# Designing a minibinder against a bacterial SCP2 domain

The surface covered by the binder was a largely helical patch of leucine, methionine, alanine and threonine side chains, with a mostly basic rim along one edge. It belonged to a bacterial SCP2 sterol-binding domain-containing protein.

Target sequence: MEPEVFTAPWAEAWCAELNASAAYREAAARWEGALVLVMQADPAMGIADPRSLYLDLHHGECRLARPATTDDTGAAPFVLEATPAVWKRVLEGRLDPLLGLMTGKVRLSRGSLAKLTPQVQAAKELVRSAARLATTFPPGWQT

Starting binder: DEEEEEEEEDDENETADELIQKMFRNFRRAVRRGAFTRSERRPYFSLLIAKARELIREARRAAQ

The two are predicted to dock like this:
């Protein structure tokens, strides 16, 4: 069965996809720092509770991906938050992640926007890897 | 595509002009809050300008 978006199996699949991507490895070769990604609750889209993922990204590799703990969120140098509708558009290629950050649609609740902007290509490849995953979406996702 | 729009941070049907206004408004807020040193501000601003030009170009192609 295809894993549901922003769940533990989905995070593990994303991590494997990143490690198989020469494009991501090249673009993110100098990146250091874990990311926590937060999908806010939106019951209308089938997301009853927030979903948070921790990605341990290091020099073009994903060393670990899992649901974020409170300790992960407190320790990660970057925390990115958005609604399910925004994450949907990012994953569908309908919203450039850089534009999402620049407009505030993706909120950087921890970390420095200035440190992320030199990593534009890495961010694009990160998202492209997720978009290639075989993914199950909740019933309300398409509304 | 003529769907009704949500009046929130996320509006799929925003025009290029609306997106550009949001980008620069968000940037001015970030500058006011001290999110950029002086040396960091200029490269980020250059990216904003480049993205704005891209959005305008895309909007003009869609109108043809």
């Amino acid at each position: 069965m295809e894993p549901e978006v922003f769940t533990a199996p989905w995070a593990e699949a994303w991590c494997a996809e990143l490690n198989a991507s020469a494009a991501y490895r090249e673009a993110a070769a100098r990146w250091e720092g874990a990311l926590v990604l937060v999908m806010q609750a939106d019951p209308a889209m089938g997301i009853a509770d927030p979903r948070s993922l921790y990605l341990d990204l290091h020099h073009g590799e994903c060393r670990l991906a899992r649901p974020a703990t409170t300790d992960d969120t407190g320790a990660a140098p970057f925390v990115l938050e958005a609604t399910p509708a925004v994450w949907k558009r990012v994953l569908e290629g309908r919203l450039d992640p850089l534009l999402g950050l620049m407009t505030g649609k993706v909120r950087l609740s921890r970390g420095s926007l200035a440190k992320l902007t030199p990593q534009v290509q890495a961010a694009k490849e990160l998202v492209r890897s997720a978009a290639r995953l075989a993914t199950t979406f909740p019933p309300g996702w398409q509304t | 595509d003529e769907e009704e729009e949500e009046e929130e941070e996320d509006d799929e049907n925003e025009t290029a002009d609306e997106l550009i206004q949001k980008m620069f408004r968000n940037f001015r807020r970030a500058v006011r809050r001290g999110a950029f040193t002086r040396s960091e501000r200029r490269p980020y601003f250059s990216l904003l300008i480049a993205k704005a030009r891209e959005l305008i170009r895309e909007a003009r192609r869609a109108a043809q």

In the starting design, two binder helices and the loop between them lay across target Leu99, Met102, Thr103, Leu113, Ala114 and Thr117. The binder's acidic N-terminal loop reached target Arg89, Arg94 and Lys105 on the rim.

All structures and binding outcomes here were computed, not measured. Each variant was built on, and compared with, the best design so far, called the reference.

## 1. p.Phe36Tyr

Binder Phe36, in the loop between the helices, rested against target Ala114. Once p.Phe36Tyr was introduced, the predicted interaction weakened greatly, and the swap was dropped. No reliable complex emerged. Tyrosine adds only a hydroxyl, so the site may have lacked room or a partner for that polar group.

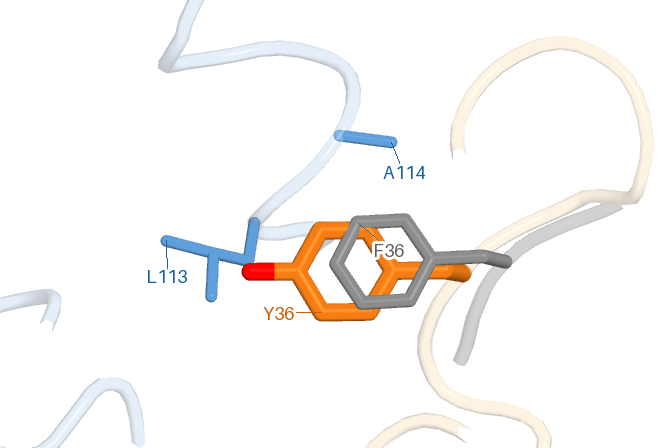
Binder p.Phe36Tyr, overlaid on the reference pose near target Leu113 and Ala114, with the old side chain gray, the new one orange and target residues blue. Here and below, any dashes link polar atoms that lie close in one sampled model; the discussion ignores those that don't recur across predictions.

## 2. p.Asp10Ser, p.Glu12Leu, p.Asn26Asp and p.Phe36Tyr

Binder Asp10 formed salt bridges with target Arg89 and Lys105, as Glu12 did with Arg94. Binder Asn26, in helix 1, hydrogen-bonded to the backbone of target Met102, while Phe36 met Ala114. If these swaps were made, the prediction ran, binding would weaken sharply. The variant could not be placed with confidence and was discarded. Tyr36 had been as damaging alone, so the cost of the other swaps remained unknown.

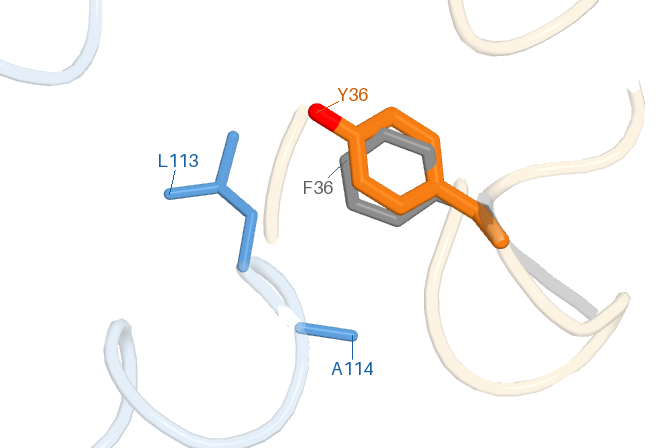
Binder p.Phe36Tyr, superimposed on the reference pose beside target Leu113 and Ala114.

## 3. p.Ala35Trp

Binder Ala35, in the connecting loop, only grazed target Ser112 and Ala114. When it came to p.Ala35Trp, predicted binding got much worse, and alanine stayed. No dependable pose was found, perhaps because the bulky indole could not fit where a methyl group had sat.

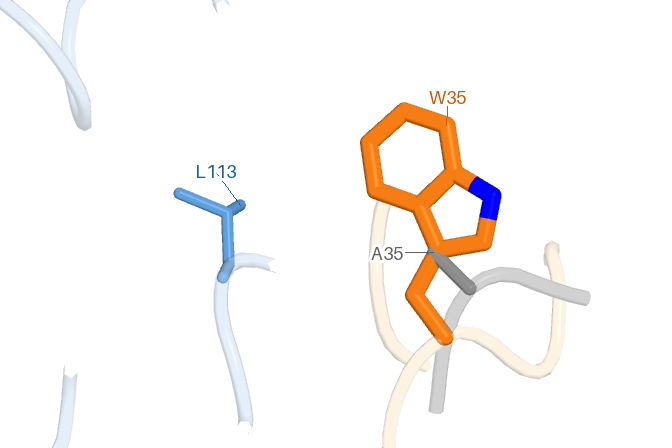
Binder p.Ala35Trp near target Leu113.

## 4. p.Met23Arg, p.Asn26Ser, p.Glu40Lys and p.Leu47Glu

In binder helix 1, Met23 lay against target Leu99 and Met102, and Asn26 bonded to the Met102 backbone. In helix 2, Glu40 touched target Ala114 and Leu47 touched target Thr117. Once these swaps were introduced, the modelled interaction weakened severely, leaving no trustworthy pose, and the reference stood. Charges facing a largely nonpolar patch were a plausible cause, though no swap was isolated.

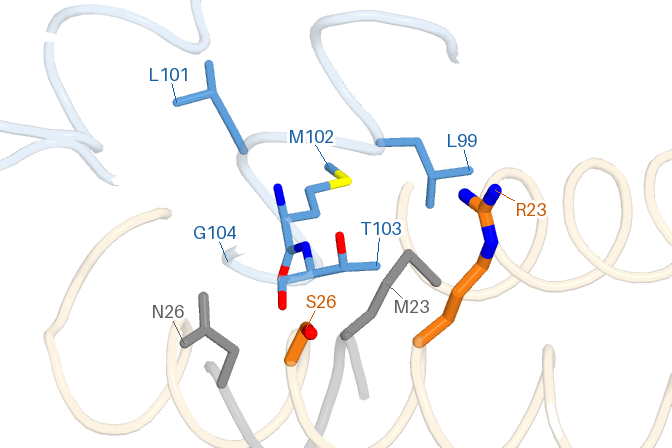
Binder p.Asn26Ser and p.Met23Arg, overlaid on the reference pose by target Leu99, Leu101, Met102 and Thr103.

## 5. p.Glu9Asn, p.Glu40Leu, p.Tyr44Ala and p.Leu55His

Binder Glu9 made a backbone hydrogen bond to target Lys105. Along helix 2, Glu40 met target Ala114, Tyr44 spanned target Met102, Leu113 and Thr117, and Leu55 met target Leu99. If this set was introduced, binding was expected to weaken greatly, so it was not kept. The binder's placement became uncertain. Removing the broad tyrosine ring may have contributed, but so may the other swaps.

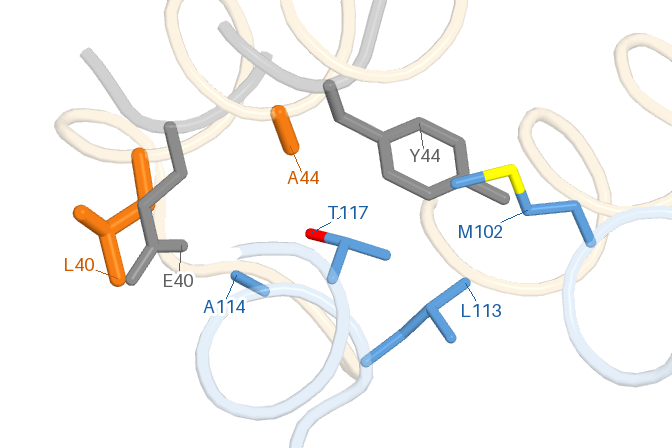
Binder p.Tyr44Ala and p.Glu40Leu with target Met102, Leu113, Ala114 and Thr117.

## 6. p.Leu55Trp

Binder Leu55, in helix 2, made a hydrophobic contact with target Leu99. As for p.Leu55Trp, computed binding got far worse, and leucine was retained. No convincing complex formed. Tryptophan is also hydrophobic, which suggested that size and shape mattered here.

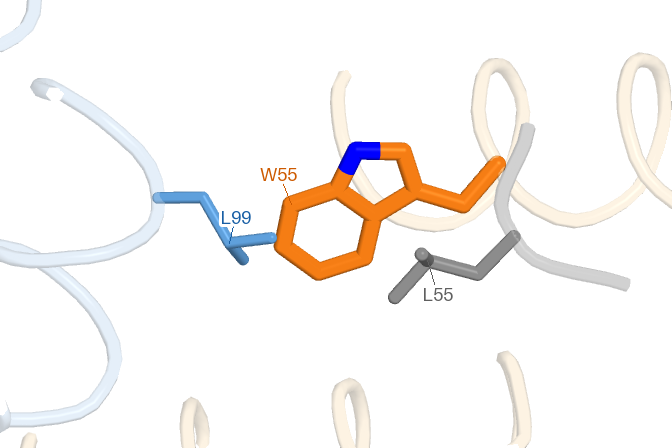
Binder p.Leu55Trp beside target Leu99.

## 7. p.Glu14Lys

Binder Glu14, in the N-terminal loop, formed a salt bridge with target Lys105. Once p.Glu14Lys was introduced, the predicted interaction persisted almost unaltered, and the reference stayed. Lys14 found no lasting partner, but binder Asp11 now leaned on target Lys105. The acid-rich loop may thus have compensated for the reversed charge.

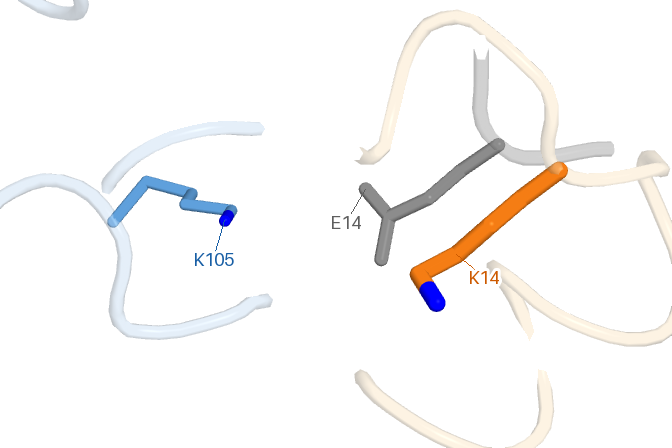
Binder p.Glu14Lys with target Lys105.

## 8. p.Glu7Asp

Binder Glu7, earlier in that loop, had no persistent contact with the target. If p.Glu7Asp was introduced, binding was predicted to improve, and this variant became the reference.

Asp7 had no steady partner either. Elsewhere, binder Met23 gained contact with target Thr103, and binder Asn26 added a hydrogen bond to the backbone of target Leu101. Helix 1 may have seated better, although the contacts did not explain how a shorter acid would cause that.

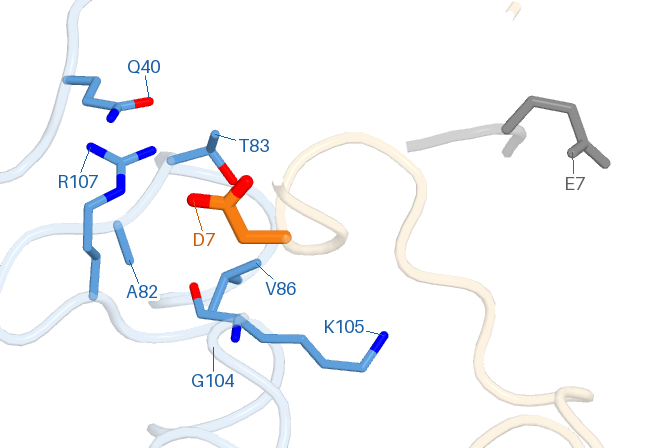
Binder p.Glu7Asp, with the old binder overlaid on the new pose, near target Val86, Lys105 and Arg107.

## 9. p.Leu47Ala

In the new reference, binder Leu47 of helix 2 only brushed target Met102, Thr117 and Pro118. When it came to p.Leu47Ala, predicted binding got better, and the swap was carried forward with Asp7.

Ala47 still lightly touched target Met102 and Thr117, while binder Phe36 lost its contact with target Ala114. Added packing was therefore not the explanation. Alanine favors helices, and its small size may have eased the fit.

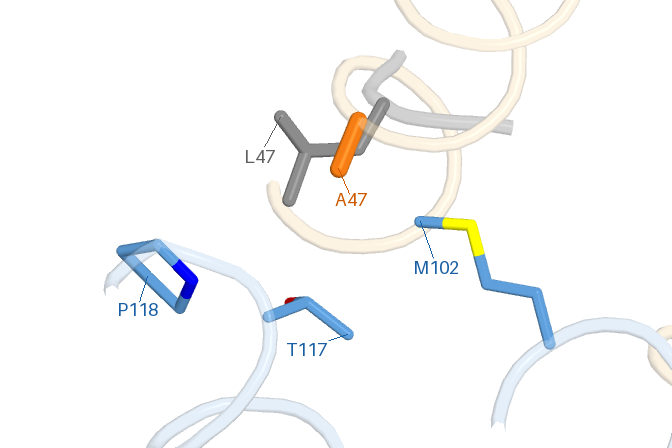
Binder p.Leu47Ala facing target Met102, Thr117 and Pro118.

## 10. p.Glu14Asp

Binder Glu14 still paired with target Lys105. Once p.Glu14Asp was introduced, the computed interaction weakened drastically, with no reliable pose, and glutamate stayed. Aspartate has a shorter reach, but a lost salt bridge was a poor explanation, since lysine had been tolerated here in an earlier reference. The contacts left this result unexplained.

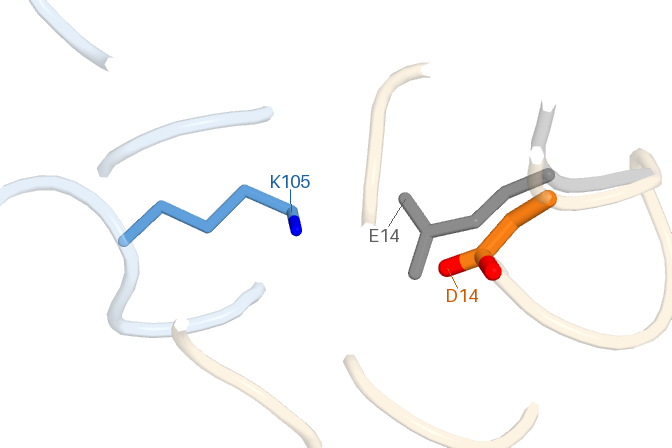
Binder p.Glu14Asp, laid over the reference pose near target Lys105.

## 11. p.Asp7Glu, p.Glu40Asp, p.Ala47Leu and p.Leu55Ala

Binder Asp7 had no regular partner, and Ala47 skimmed target Met102 and Thr117. Binder Glu40 and Leu55 touched target Ala114 and Leu99, respectively. If these swaps were combined, binding was expected to fall steeply, and the reference held.

Asp40 kept the Ala114 contact and Leu47 met target Thr117, but Ala55 no longer reached Leu99. Binder Phe36 regained target Ala114, while binder Glu54 approached the like-charged target Asp96. Undoing two favorable swaps, losing a hydrophobic contact and adding repulsion could all have contributed.

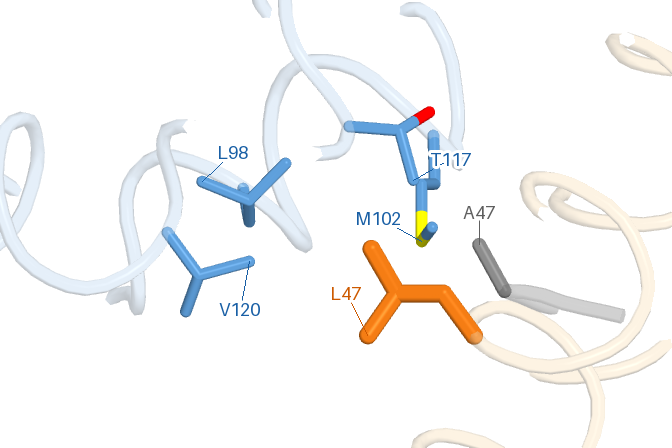
Binder p.Ala47Leu among target Leu98, Met102, Thr117 and Val120.

## 12. p.Tyr44Val

Binder Tyr44, in helix 2, lay against target Leu113 in this reference. In the case of p.Tyr44Val, modelled binding got much worse, and the swap was rejected. The complex was left ill-defined. Valine was probably too short to replace the ring, and its branched side chain suits helices less well.

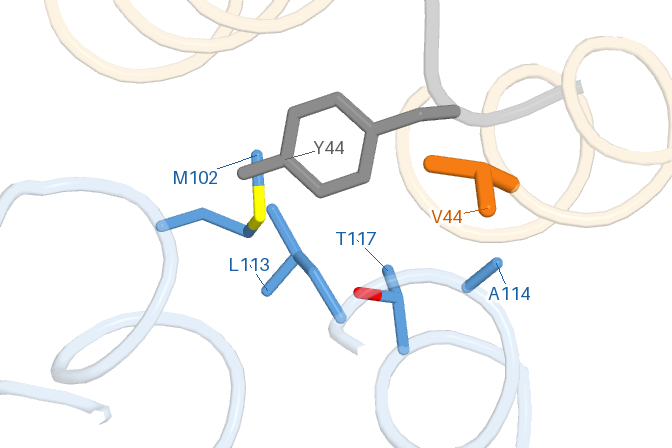
Binder p.Tyr44Val with target Met102, Leu113, Ala114 and Thr117.

## 13. p.Phe36Leu

Binder Phe36 now rested on target Leu113. Once p.Phe36Leu was introduced, the predicted interaction remained about the same, so phenylalanine was kept.

Leu36 made only glancing contact with target Leu113 and Ala114. Meanwhile, binder Asp7 gained a salt bridge to target Arg107, and binder Glu9 a backbone hydrogen bond to target Lys105, possibly offsetting the looser packing. Beside the tyrosine result, this suggested that nonpolar character mattered more than aromaticity.

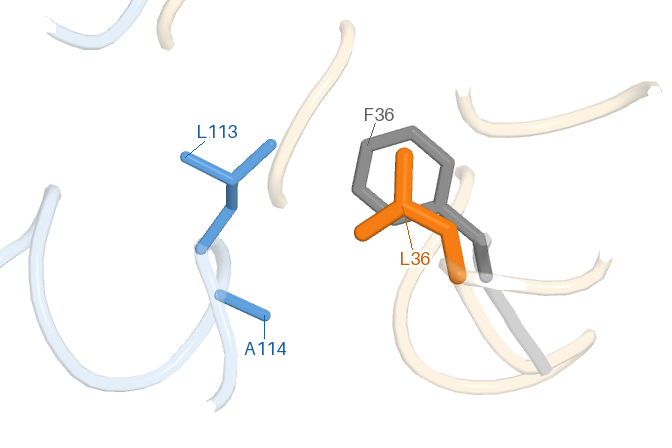
Binder p.Phe36Leu next to target Leu113 and Ala114.

## 14. p.Asp10Glu, p.Glu40Lys, p.Ala47Lys and p.Leu55Ile

Binder Asp10 grazed target Arg89, and Ala47 grazed target Met102 and Thr117. Binder Glu40 and Leu55 sat against target Ala114 and Leu99. If these swaps were introduced, binding was predicted to weaken greatly, and none was kept. The binder adopted a different pose, in which no new side chain held a steady contact. Lysines facing the uncharged patch may have disfavored the original arrangement, but the effects could not be separated.

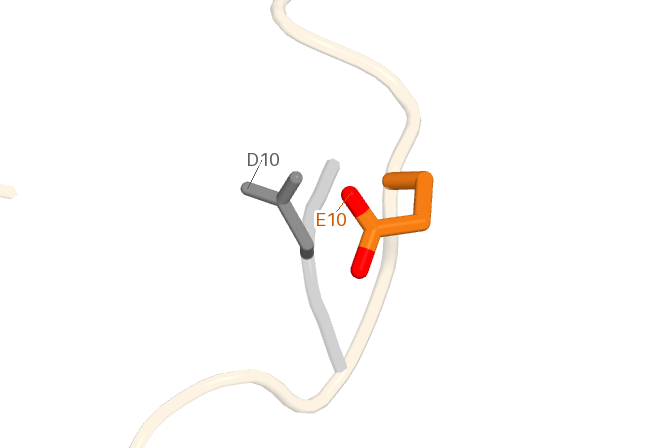
Binder p.Asp10Glu, with the old binder overlaid on the new pose and no target residue near enough to draw.

## 15. p.Glu9Gly, p.Ala30Gln, p.Phe45Arg and p.Leu48Val

Binder Glu9 in the loop, Ala30 in helix 1 and Phe45 in helix 2 had no stable target contacts, whereas Leu48 in helix 2 touched target Met102. When it came to this combination, predicted binding got better, and all four swaps entered the reference.

Gln30 reached target Leu113 and Val48 preserved the Met102 contact, while Gly9 and Arg45 had no lasting partners on the target. Binder Glu12 gained a salt bridge with target Arg89, and binder Phe36 recovered target Ala114. The longer glutamine may have extended the interface, but no single swap could be credited.

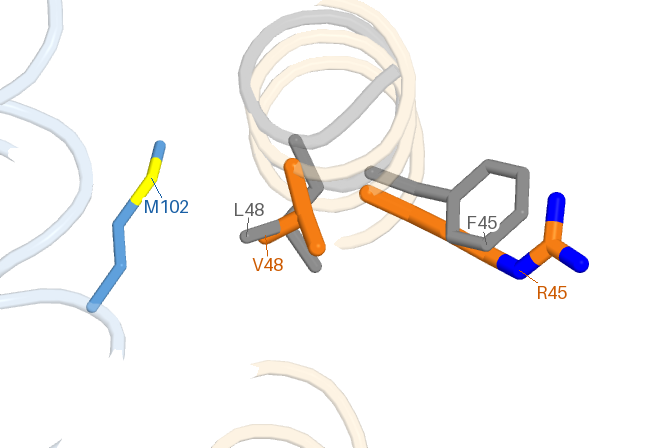
Binder p.Leu48Val and p.Phe45Arg with target Met102.

## 16. p.Tyr44Arg

Binder Tyr44 now covered target Met102, Leu113 and Thr117. Once p.Tyr44Arg was introduced, the modelled interaction weakened sharply, and tyrosine stayed.

Arg44 made no sustained contact, and the pose shifted. Binder Leu55 picked up target Leu98, but Glu12 lost its salt bridge to target Arg89, and Gln30 and Val48 parted from target Leu113 and Met102. A flexible, charged chain apparently could not replace a ring that helped position the binder.

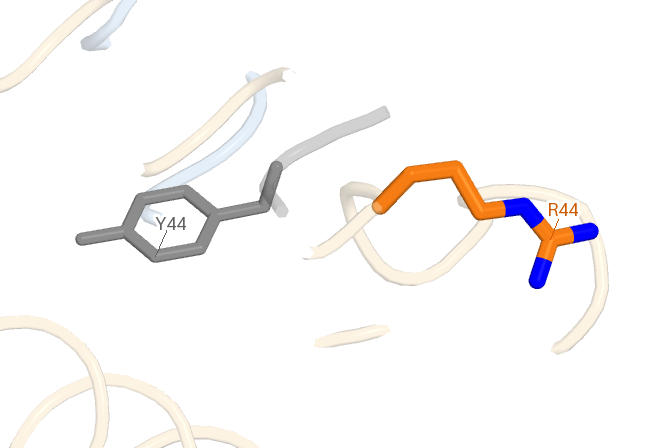
Binder p.Tyr44Arg, with the old binder superimposed on the new pose and no target residue close enough to show.

## 17. p.Lys51Gly

Binder Lys51, in helix 2, formed a salt bridge with target Asp96 and lay along target Leu98 and Met102. If p.Lys51Gly was introduced, binding was expected to weaken severely, so lysine remained. No credible pose resulted. Glycine removed both the charge and the hydrocarbon stem, and may also have destabilized the helix.

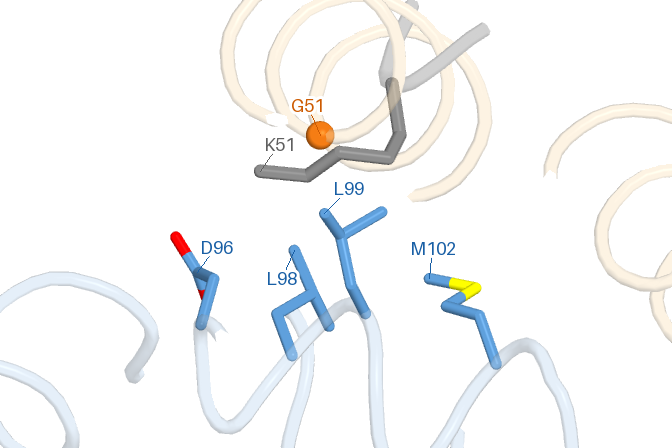
Binder p.Lys51Gly near target Asp96, Leu98, Leu99 and Met102.

## 18. p.Asp11Glu

Binder Asp11, in the N-terminal loop, had only faint contact with target Arg89 and Lys105. As for p.Asp11Glu, computed binding stayed roughly where it was, and the reference was unchanged. Glu11 made a backbone hydrogen bond to target Arg89, which probably added little where water could compete for it.

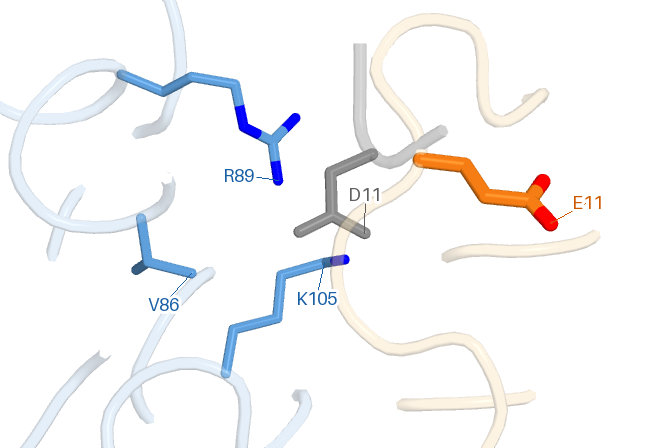
Binder p.Asp11Glu with target Val86, Arg89 and Lys105.

## 19. p.Glu12Leu, p.Leu19Val, p.Glu40Leu and p.Ala47Val

Binder Glu12 formed salt bridges with target Arg89 and Arg94, and Leu19 in helix 1 brushed target Leu99, Thr103 and Lys105. Binder Glu40 met target Ala114, and Ala47 skimmed target Met102. Once these swaps were introduced, the predicted interaction weakened greatly, and the variant was set aside.

Binder Leu12, Val19, Leu40 and Val47 touched target Arg89, Leu99, Ala114 and Thr117, respectively, and binder Lys51 also reached Leu99. However, the salt bridges from position 12 vanished, and binder Gln30 left target Leu113. The extra nonpolar contact seemingly did not repay those losses.

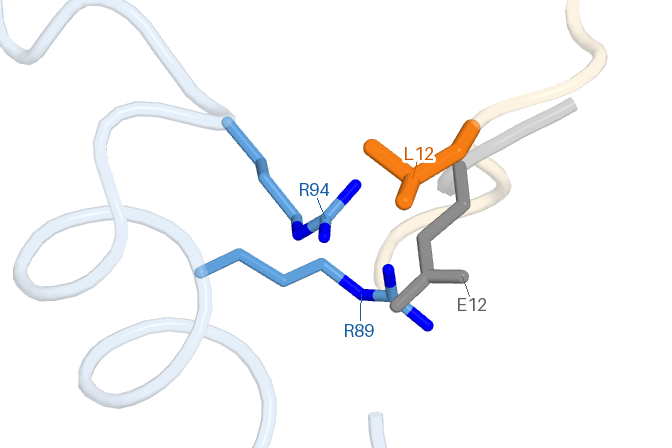
Binder p.Glu12Leu beside target Arg89 and Arg94.

## What the target wanted from a binder

The best design was variant 15, predicted to bind far better than the start. It carried p.Glu7Asp, p.Glu9Gly, p.Ala30Gln, p.Phe45Arg, p.Leu47Ala and p.Leu48Val, and its interface was modelled with confidence.

Final binder: DEEEEEDEGDDENETADELIQKMFRNFRRQVRRGAFTRSERRPYRSAVIAKARELIREARRAAQ

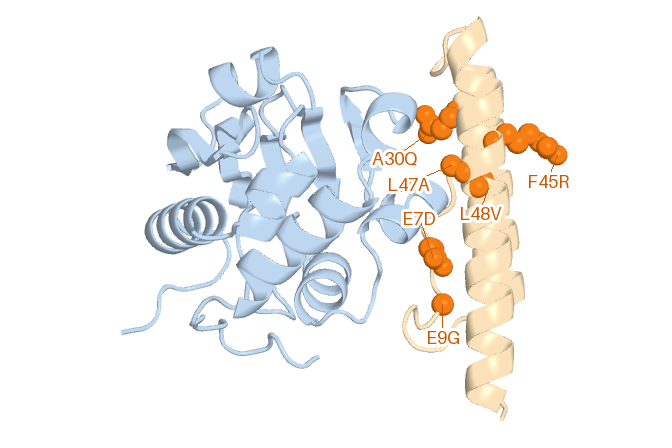
The whole final complex, with the target pale blue, the binder pale orange and side chains that differ from the start as orange spheres.

The predictions favored a closely fitted, mostly nonpolar face around target Met102. On the binder, that meant the ring of Tyr44, the charge and long stem of Lys51 by target Asp96, a medium-sized Leu55 against target Leu99, and phenylalanine or leucine at position 36. Binder Met23, Gln30, Glu40 and Val48 added packing, and Asn26 bonded to the target backbone, although none of these was tested alone. Smaller side chains were favored at two binder positions, alanine at 47 and aspartate at 7.

At the basic rim, the favored design paired binder Asp10, Glu12 and Glu14 with target Arg89, Arg94 and Lys105, although the salt bridge from position 14 appeared dispensable in the starting design.

The predictions argued against tryptophan at binder position 35 or 55, tyrosine at 36, valine or arginine at 44, glycine at 51 and aspartate at 14. Less certainly, because those swaps came in groups, they also disfavored charges at 23 or 47 and replacing the glutamate at 12 or 40.